Interviewer: This target, a transcriptional regulator of the XRE family from Campylobacterales, presents an awkward surface. Greasy helix faces lie among acidic side chains, lysines sit nearby, and a polar loop exposes its backbone. A binder must bury the grease without stranding charge. What are the sequences?
Target: MNKKINNLSTDELYILIGKNVARLRSEANLSQLELSLEMGNKSPSLVSAAELYANKRKFNIAQLHKIAKILDIDISEFFKEL
Starting antibody, heavy then light variable domain: VH: QVQLVQSGAEVKKPGSSVKVSCKASGGRYSNLVISWVRQAPGQGLEWMGWIVRLTGAPNYAQKFQGRVIITADESSNTAYMELNSLKSEDTAVYYCAKRLLRRRRGGRLVRDNAFGIWGQGTMVTVSS VL: DIVLTQTPLSLPVSLGDQASISCRSSQSLVDERAEQRFHWYLQKPGQSPKLLIYKVSDRFSGVPDRFSGSGSGTDFTLKISRVEAEDLGVYFCSQPTEAYKVTFGAGTKLELK

Designer: Numbers run sequentially along each chain. H: and L: mark the antibody, and residues without a prefix are the target's. Every structure and binding effect we discuss is a computer's prediction, not a laboratory measurement.

At the start, arginines face the acids: H:R99 and H:R111 pair with E38, H:R103 with D72, H:R108 with E27 and E77, and L:R33 and L:R37 with E34. H:W50 and H:L54 cover L37 and I70, while L:Y100 lies against E34 and E38.

Interviewer: Take H:S30→E, in the first heavy loop. What does the serine do?

Designer: It only grazes K69. The edit is predicted to be harmless, with binding about level, so the starting design remains the parent. Glutamate could in principle attract K69, but it settles into no lasting contact, which probably explains the small effect.

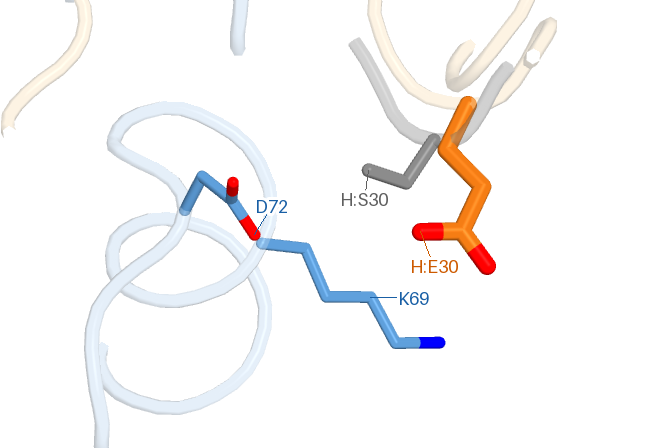
Close-up of H:S30→E near K69 and D72, with the old side chain gray, the new one orange and the target's residues blue. The close-ups each come from a single predicted structure, whose polar contacts are dashed; the description keeps to bonds found in a majority of the models.

Interviewer: The next variant combines H:V52→G, H:R108→H, H:R111→P and L:R33→A. What is at stake?

Designer: H:V52 covers part of E38, H:R108 pairs with E27 and E77, and L:R33 pairs with E34 and lies on N29. H:R111, in the third heavy loop, bonds through its backbone to A28 and N29, and its side chain reaches E38, L30 and I70.

Together the edits are predicted to be very harmful, and the parent stays. The model offers no reliable pose, so the new contacts can't be read. Losing several arginine charges beside acids is a likely factor, but no single edit can be blamed.

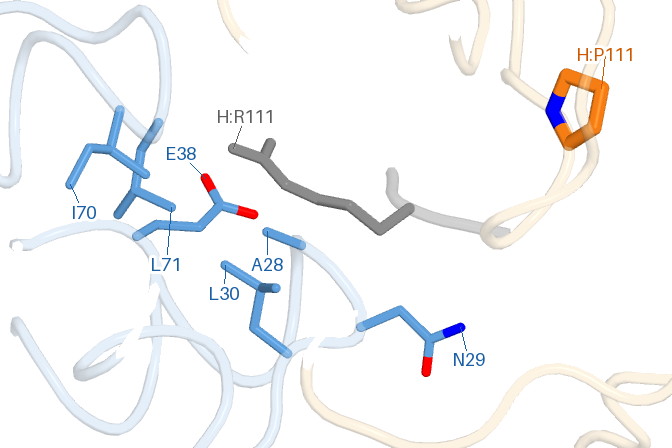
Close-up of H:R111→P, laid onto the parent's pose, with A28, N29, L30, E38, I70 and L71.

Interviewer: Now H:G106→L, H:N113→G and L:A99→G.

Designer: H:G106 has no steady contact, H:N113 brushes E34, and L:A99, in the third light loop, sits against L33. This variant is predicted to boost binding, and it becomes the parent.

H:L106 and H:G113 make no lasting contact. L:G99 touches L33, E34 and L37 only lightly, while its neighbor L:Y100 now also reaches L30. Perhaps the smaller glycine gives the tyrosine room, but the three edits aren't separated.

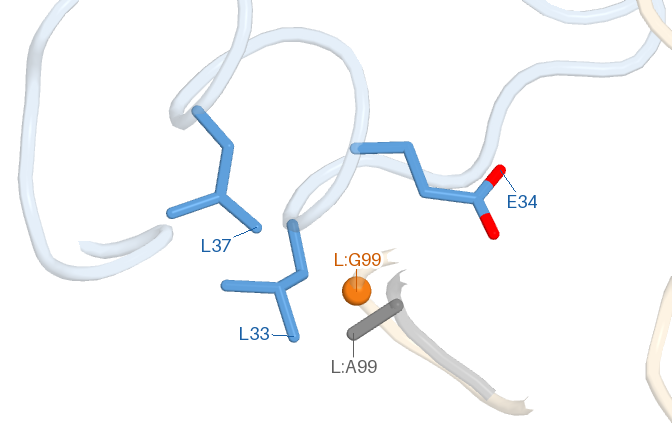
Close-up of L:A99→G beside L33, E34 and L37.

Interviewer: From that parent, H:R28→K, H:A57→S, H:D112→G and L:Y100→I. What do the old residues touch?

Designer: H:R28 no longer has a steady contact. H:A57 meets G40, H:D112 skims N29, and L:Y100 covers L30 and E34 and hydrogen-bonds to E38. The set is predicted to diminish binding, so the parent holds.

L:I100 shifts to L37, and H:S57 merely grazes G40. H:V110 gains A28 and L:E35 gains a hydrogen bond to N29, evidently without compensating. Isoleucine can't replace tyrosine's hydrogen bond, a plausible part of the loss.

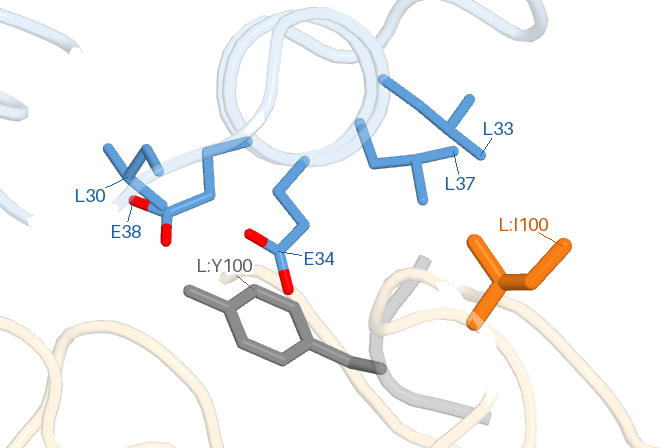
Close-up of L:Y100→I with L30, L33, E34, L37 and E38.

Interviewer: What about H:R28→T, H:D112→L and L:E98→D?

Designer: The two heavy residues do little here, as before. L:E98 hydrogen-bonds to S31 and rests on L33, though its negative charge lies close to E34's. This variant is predicted to be harmless overall, and the parent is unchanged.

L:D98 repeats all of its predecessor's contacts, which fits: aspartate is a shorter side chain with the same charge. The new heavy residues make no steady contact. Elsewhere, H:S30 gains a hydrogen bond to K69's backbone and L:Y100 leaves L30.

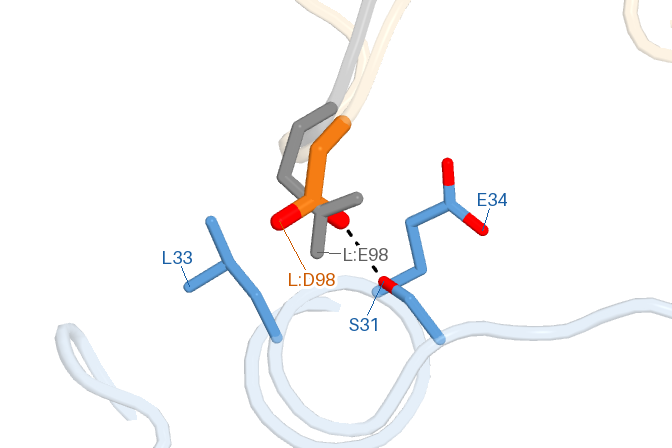
Close-up of L:E98→D with S31, L33 and E34.

Interviewer: Then a lone edit in the second heavy loop, H:V52→L.

Designer: Valine lies against E38. Leucine is predicted to be harmful here, to a moderate degree, and isn't carried forward. It still lies against E38, and the listed contacts don't explain the drop.

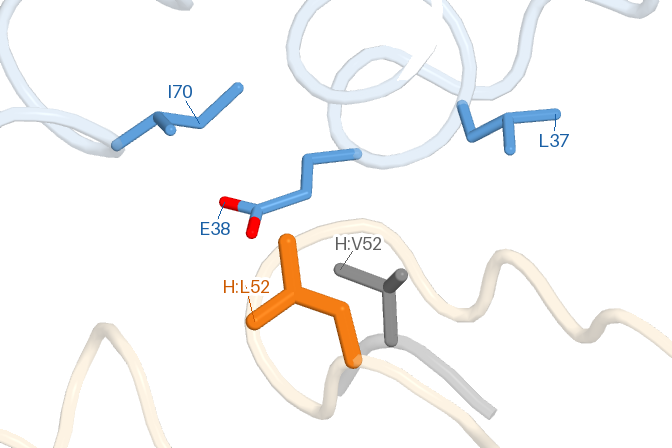
Close-up of H:V52→L with L37, E38 and I70.

Interviewer: H:R108→K keeps a positive charge. It comes with H:D112→P and L:R37→Y.

Designer: H:R108 pairs with E27 and E77 despite R23 nearby. L:R37, in the first light loop, pairs with E34 and hydrogen-bonds to N29's backbone. The combination is predicted to diminish binding severely, and the parent remains.

H:K108 keeps E27 but loses E77. L:Y37 stays on N29 but, being uncharged, cannot pair with E34, and L:R33 drops its own salt bridge there too. H:P112 finds no steady contact. Weaker charge pairing is a reasonable inference, though the edits' shares are unknown.

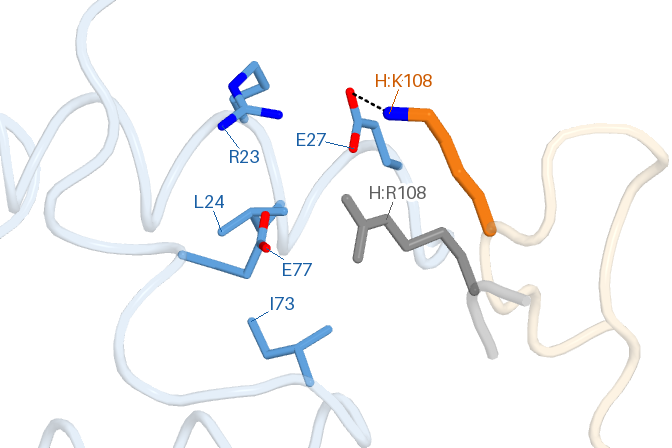
Close-up of H:R108→K with R23, L24, E27, I73 and E77.

Interviewer: Next, H:A57→G on its own. It removes just a methyl group.

Designer: That methyl sits against G40. Its removal is predicted to be very harmful, so alanine stays in the parent. Glycine makes no steady contact, and nearby H:L54 comes off I70 and H:T55 off G40. L:Y100 also leaves L30. H:T55 does gain a hydrogen bond to E38's backbone. Glycine's flexibility may let this loop shift.

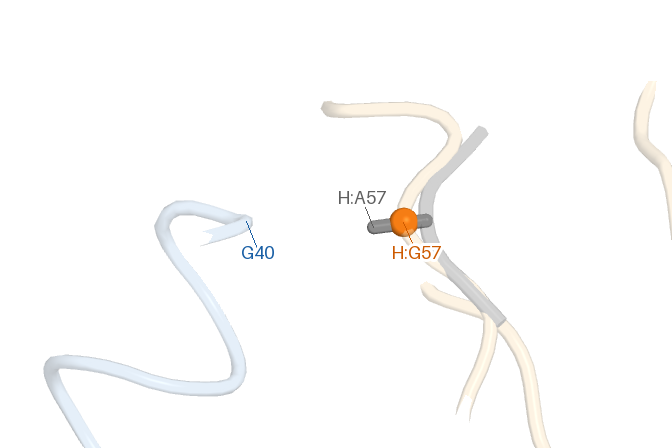
Close-up of H:A57→G beside G40.

Interviewer: Now H:N31→F, L:G99→L and L:Y100→R, a large change in character.

Designer: H:N31 touches I70, L:G99 lightly meets L33, E34 and L37, and L:Y100 has its contacts with L30, E34 and E38. Even so, the variant is predicted to be about neutral, and the parent is kept.

H:F31 finds no lasting contact, L:L99 covers E34, and L:R100 lies along L37 without a salt bridge. H:R111 loses its backbone bonds to A28 and N29 but presses more on E38; H:L54 adds K66 and H:V110 adds A28. Gains and losses may offset each other.

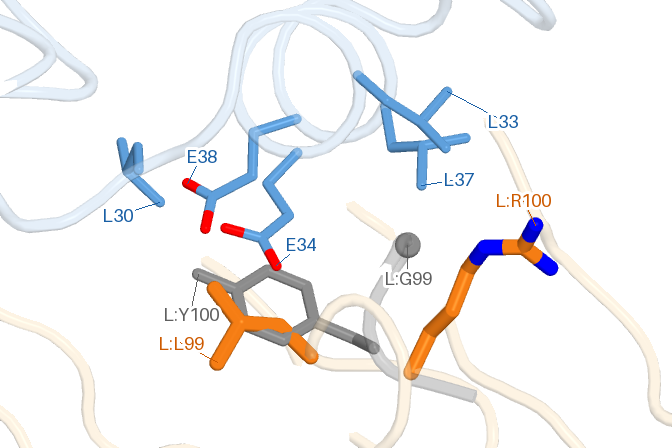
Close-up of L:Y100→R and L:G99→L with L30, L33, E34, L37 and E38.

Interviewer: Another charged set: H:D112→E, L:R37→L, L:G99→R and L:Y100→K.

Designer: The contacts at risk are L:R37's pairing with E34 and L:Y100's hydrogen bond to E38. H:D112 and L:G99 touch the target only lightly. The outcome is a large predicted loss, and the parent stands.

No dependable pose emerges, so new contacts are unknown. Leucine cannot answer E34's charge, which may contribute, but four edits arrive together.

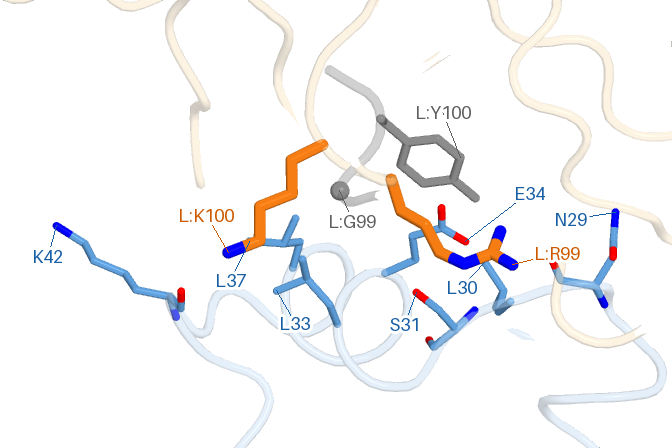
Close-up of L:Y100→K and L:G99→R, laid onto the parent's pose, with N29, L30, S31, L33, E34, L37 and K42.

Interviewer: And histidines: H:R103→H, L:R37→H and L:E98→H, plus L:R33→S?

Designer: H:R103 pairs with D72, L:R33 and L:R37 with E34, and L:E98 bonds to S31. Replacing all four is predicted to be very harmful, and the parent is retained.

Again the pose can't be trusted. Histidine is usually mostly neutral at physiological pH and serine always is, so weaker pairing with the acids is a fair inference for the group.

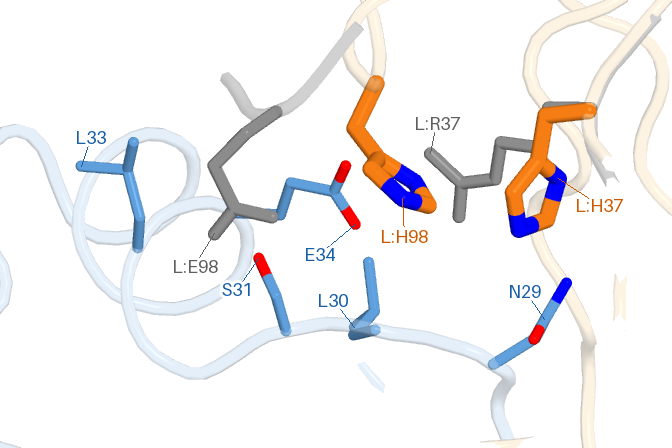
Close-up of L:E98→H and L:R37→H, laid onto the parent's pose, with N29, L30, S31, L33 and E34.

Interviewer: What of a light-chain set, L:R37→Y, L:G99→S and L:Y100→N?

Designer: The same E34 salt bridge and the tyrosine's contacts are in play, along with glycine's light touches. Binding is predicted to diminish sharply; the parent doesn't change. The model settles on no clear pose. Asparagine lacks an aromatic ring and tyrosine lacks arginine's charge, so both losses may matter.

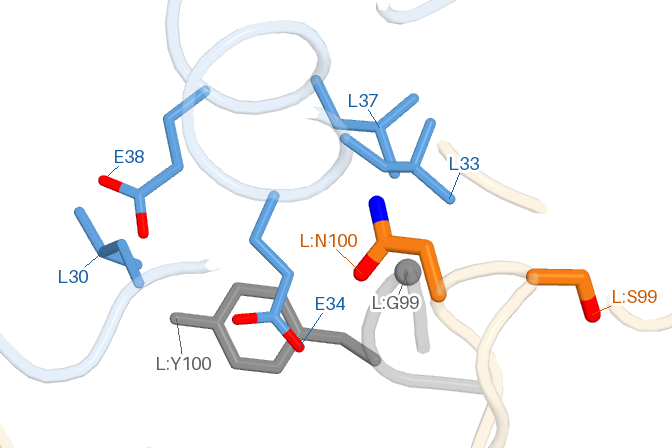
Close-up of L:Y100→N and L:G99→S, laid onto the parent's pose, with L30, L33, E34, L37 and E38.

Interviewer: H:V52→L returns, now with H:P58→T, L:E98→D and L:Y100→F.

Designer: H:V52 still faces E38, H:P58 has no steady contact, L:E98 bonds to S31, and L:Y100 holds L30, E34 and E38. Together these edits are predicted to be helpful, and the variant becomes the new parent.

L:F100 keeps its ring on L30 and E34 and gains a backbone hydrogen bond to E34, while losing the one to E38. H:L52 and L:D98 keep their predecessors' contacts, and H:T58 adds none. H:W50 now reaches E38; H:T55 trades M39 and G40 for I70 and E38's backbone. H:V52→L alone was unfavorable earlier, so the benefit seems to depend on the company it keeps.

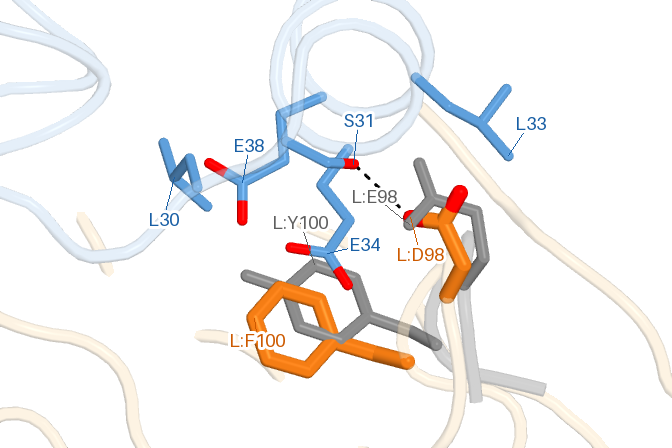
Close-up of L:Y100→F and L:E98→D with L30, S31, L33, E34 and E38.

Interviewer: On this parent, H:R28→N, H:L54→Q and H:R111→Y.

Designer: H:R28 is idle, H:L54 covers K69 and I70, and H:R111 has its E38 salt bridge and backbone bonds. The variant is predicted to be far weaker, and the parent stays.

H:Y111 keeps the backbone bonds but not the salt bridge, and H:Q54 loses its contacts. H:W50 and H:T55 also let go of E38, and H:N31 of I70's backbone. New contacts from H:R104 to E27's backbone and H:R108 to I73 don't make up for it. Lost charge pairing and lost greasy cover are both plausible causes.

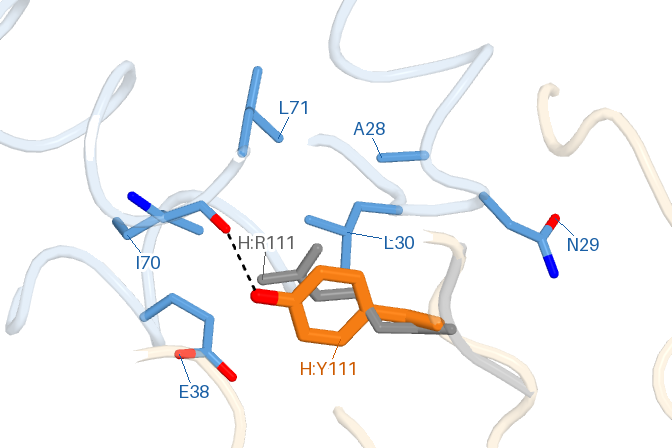
Close-up of H:R111→Y with A28, N29, L30, E38, I70 and L71.

Interviewer: H:R28→Y by itself?

Designer: The arginine has no steady contact in this parent, and neither does the tyrosine. The edit is predicted to make almost no difference, as one would expect of a residue outside the interface. The parent keeps arginine.

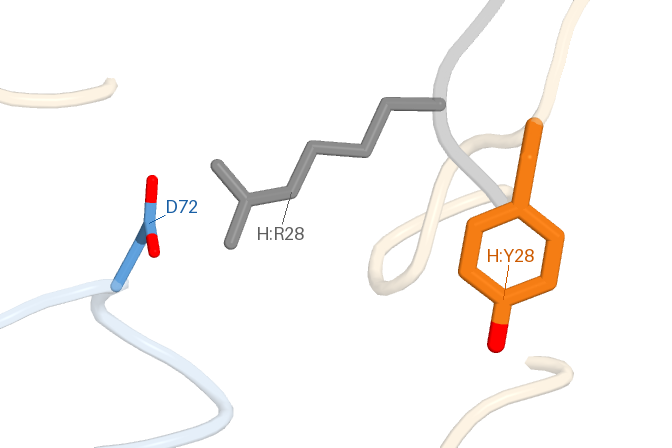
Close-up of H:R28→Y near D72.

Interviewer: And H:A57→G again, on the current parent?

Designer: Here the alanine rests on E38 rather than G40. This time the edit is predicted to boost binding, and it is carried forward. H:G57 lightly touches L37, E38 and G40, H:N59 moves onto L37, and L:R33 gains a hydrogen bond to N29. Perhaps the smaller residue now lets its neighbors settle closer.

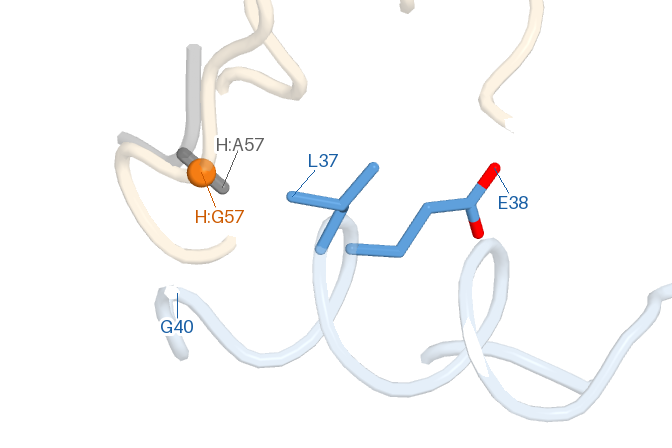
Close-up of H:A57→G with L37, E38 and G40.

Interviewer: So where does the design end up?

Designer: This last variant is the overall best, predicted to bind far better than the start, with a confident modelled interface. Whether it truly binds is unknown.
Final antibody, heavy then light variable domain: VH: QVQLVQSGAEVKKPGSSVKVSCKASGGRYSNLVISWVRQAPGQGLEWMGWILRLTGGTNYAQKFQGRVIITADESSNTAYMELNSLKSEDTAVYYCAKRLLRRRRLGRLVRDGAFGIWGQGTMVTVSS VL: DIVLTQTPLSLPVSLGDQASISCRSSQSLVDERAEQRFHWYLQKPGQSPKLLIYKVSDRFSGVPDRFSGSGSGTDFTLKISRVEAEDLGVYFCSQPTDGFKVTFGAGTKLELK

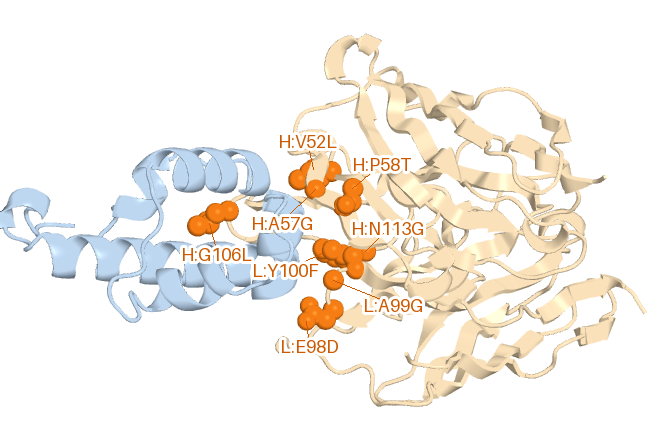
The whole final complex, target pale blue and binder pale orange, with side chains that differ from the start as orange spheres.

Interviewer: What does this target want from a binder?

Designer: The predictions favor arginines facing its acids: H:R99 and H:R111 at E38, H:R103 at D72, H:R108 at E77, and L:R37 at E34. Every variant replacing H:R103, H:R108, H:R111, L:R33 or L:R37 is predicted to be much weaker. None tests such a loss alone, so the pattern is suggestive, not proof.

Greasy cover also matters. H:W50 lies over L37, and H:L54 over I70; the one variant swapping H:L54 for a polar residue fares badly, in company. At L:100, an aromatic ring suits L30 and E34. Phenylalanine appears in a favorable set, while isoleucine, lysine and asparagine appear in unfavorable ones. Arginine is tolerated in one combination. At L:98, a short acid keeps the bond to S31 despite E34 nearby.

Avoid stripping out several arginines at once, and don't expect much from H:28, where tyrosine alone changes little. Above all, retest small edits in the second heavy loop when their surroundings change: H:V52→L and H:A57→G each look harmful in one parent, yet belong to the best design.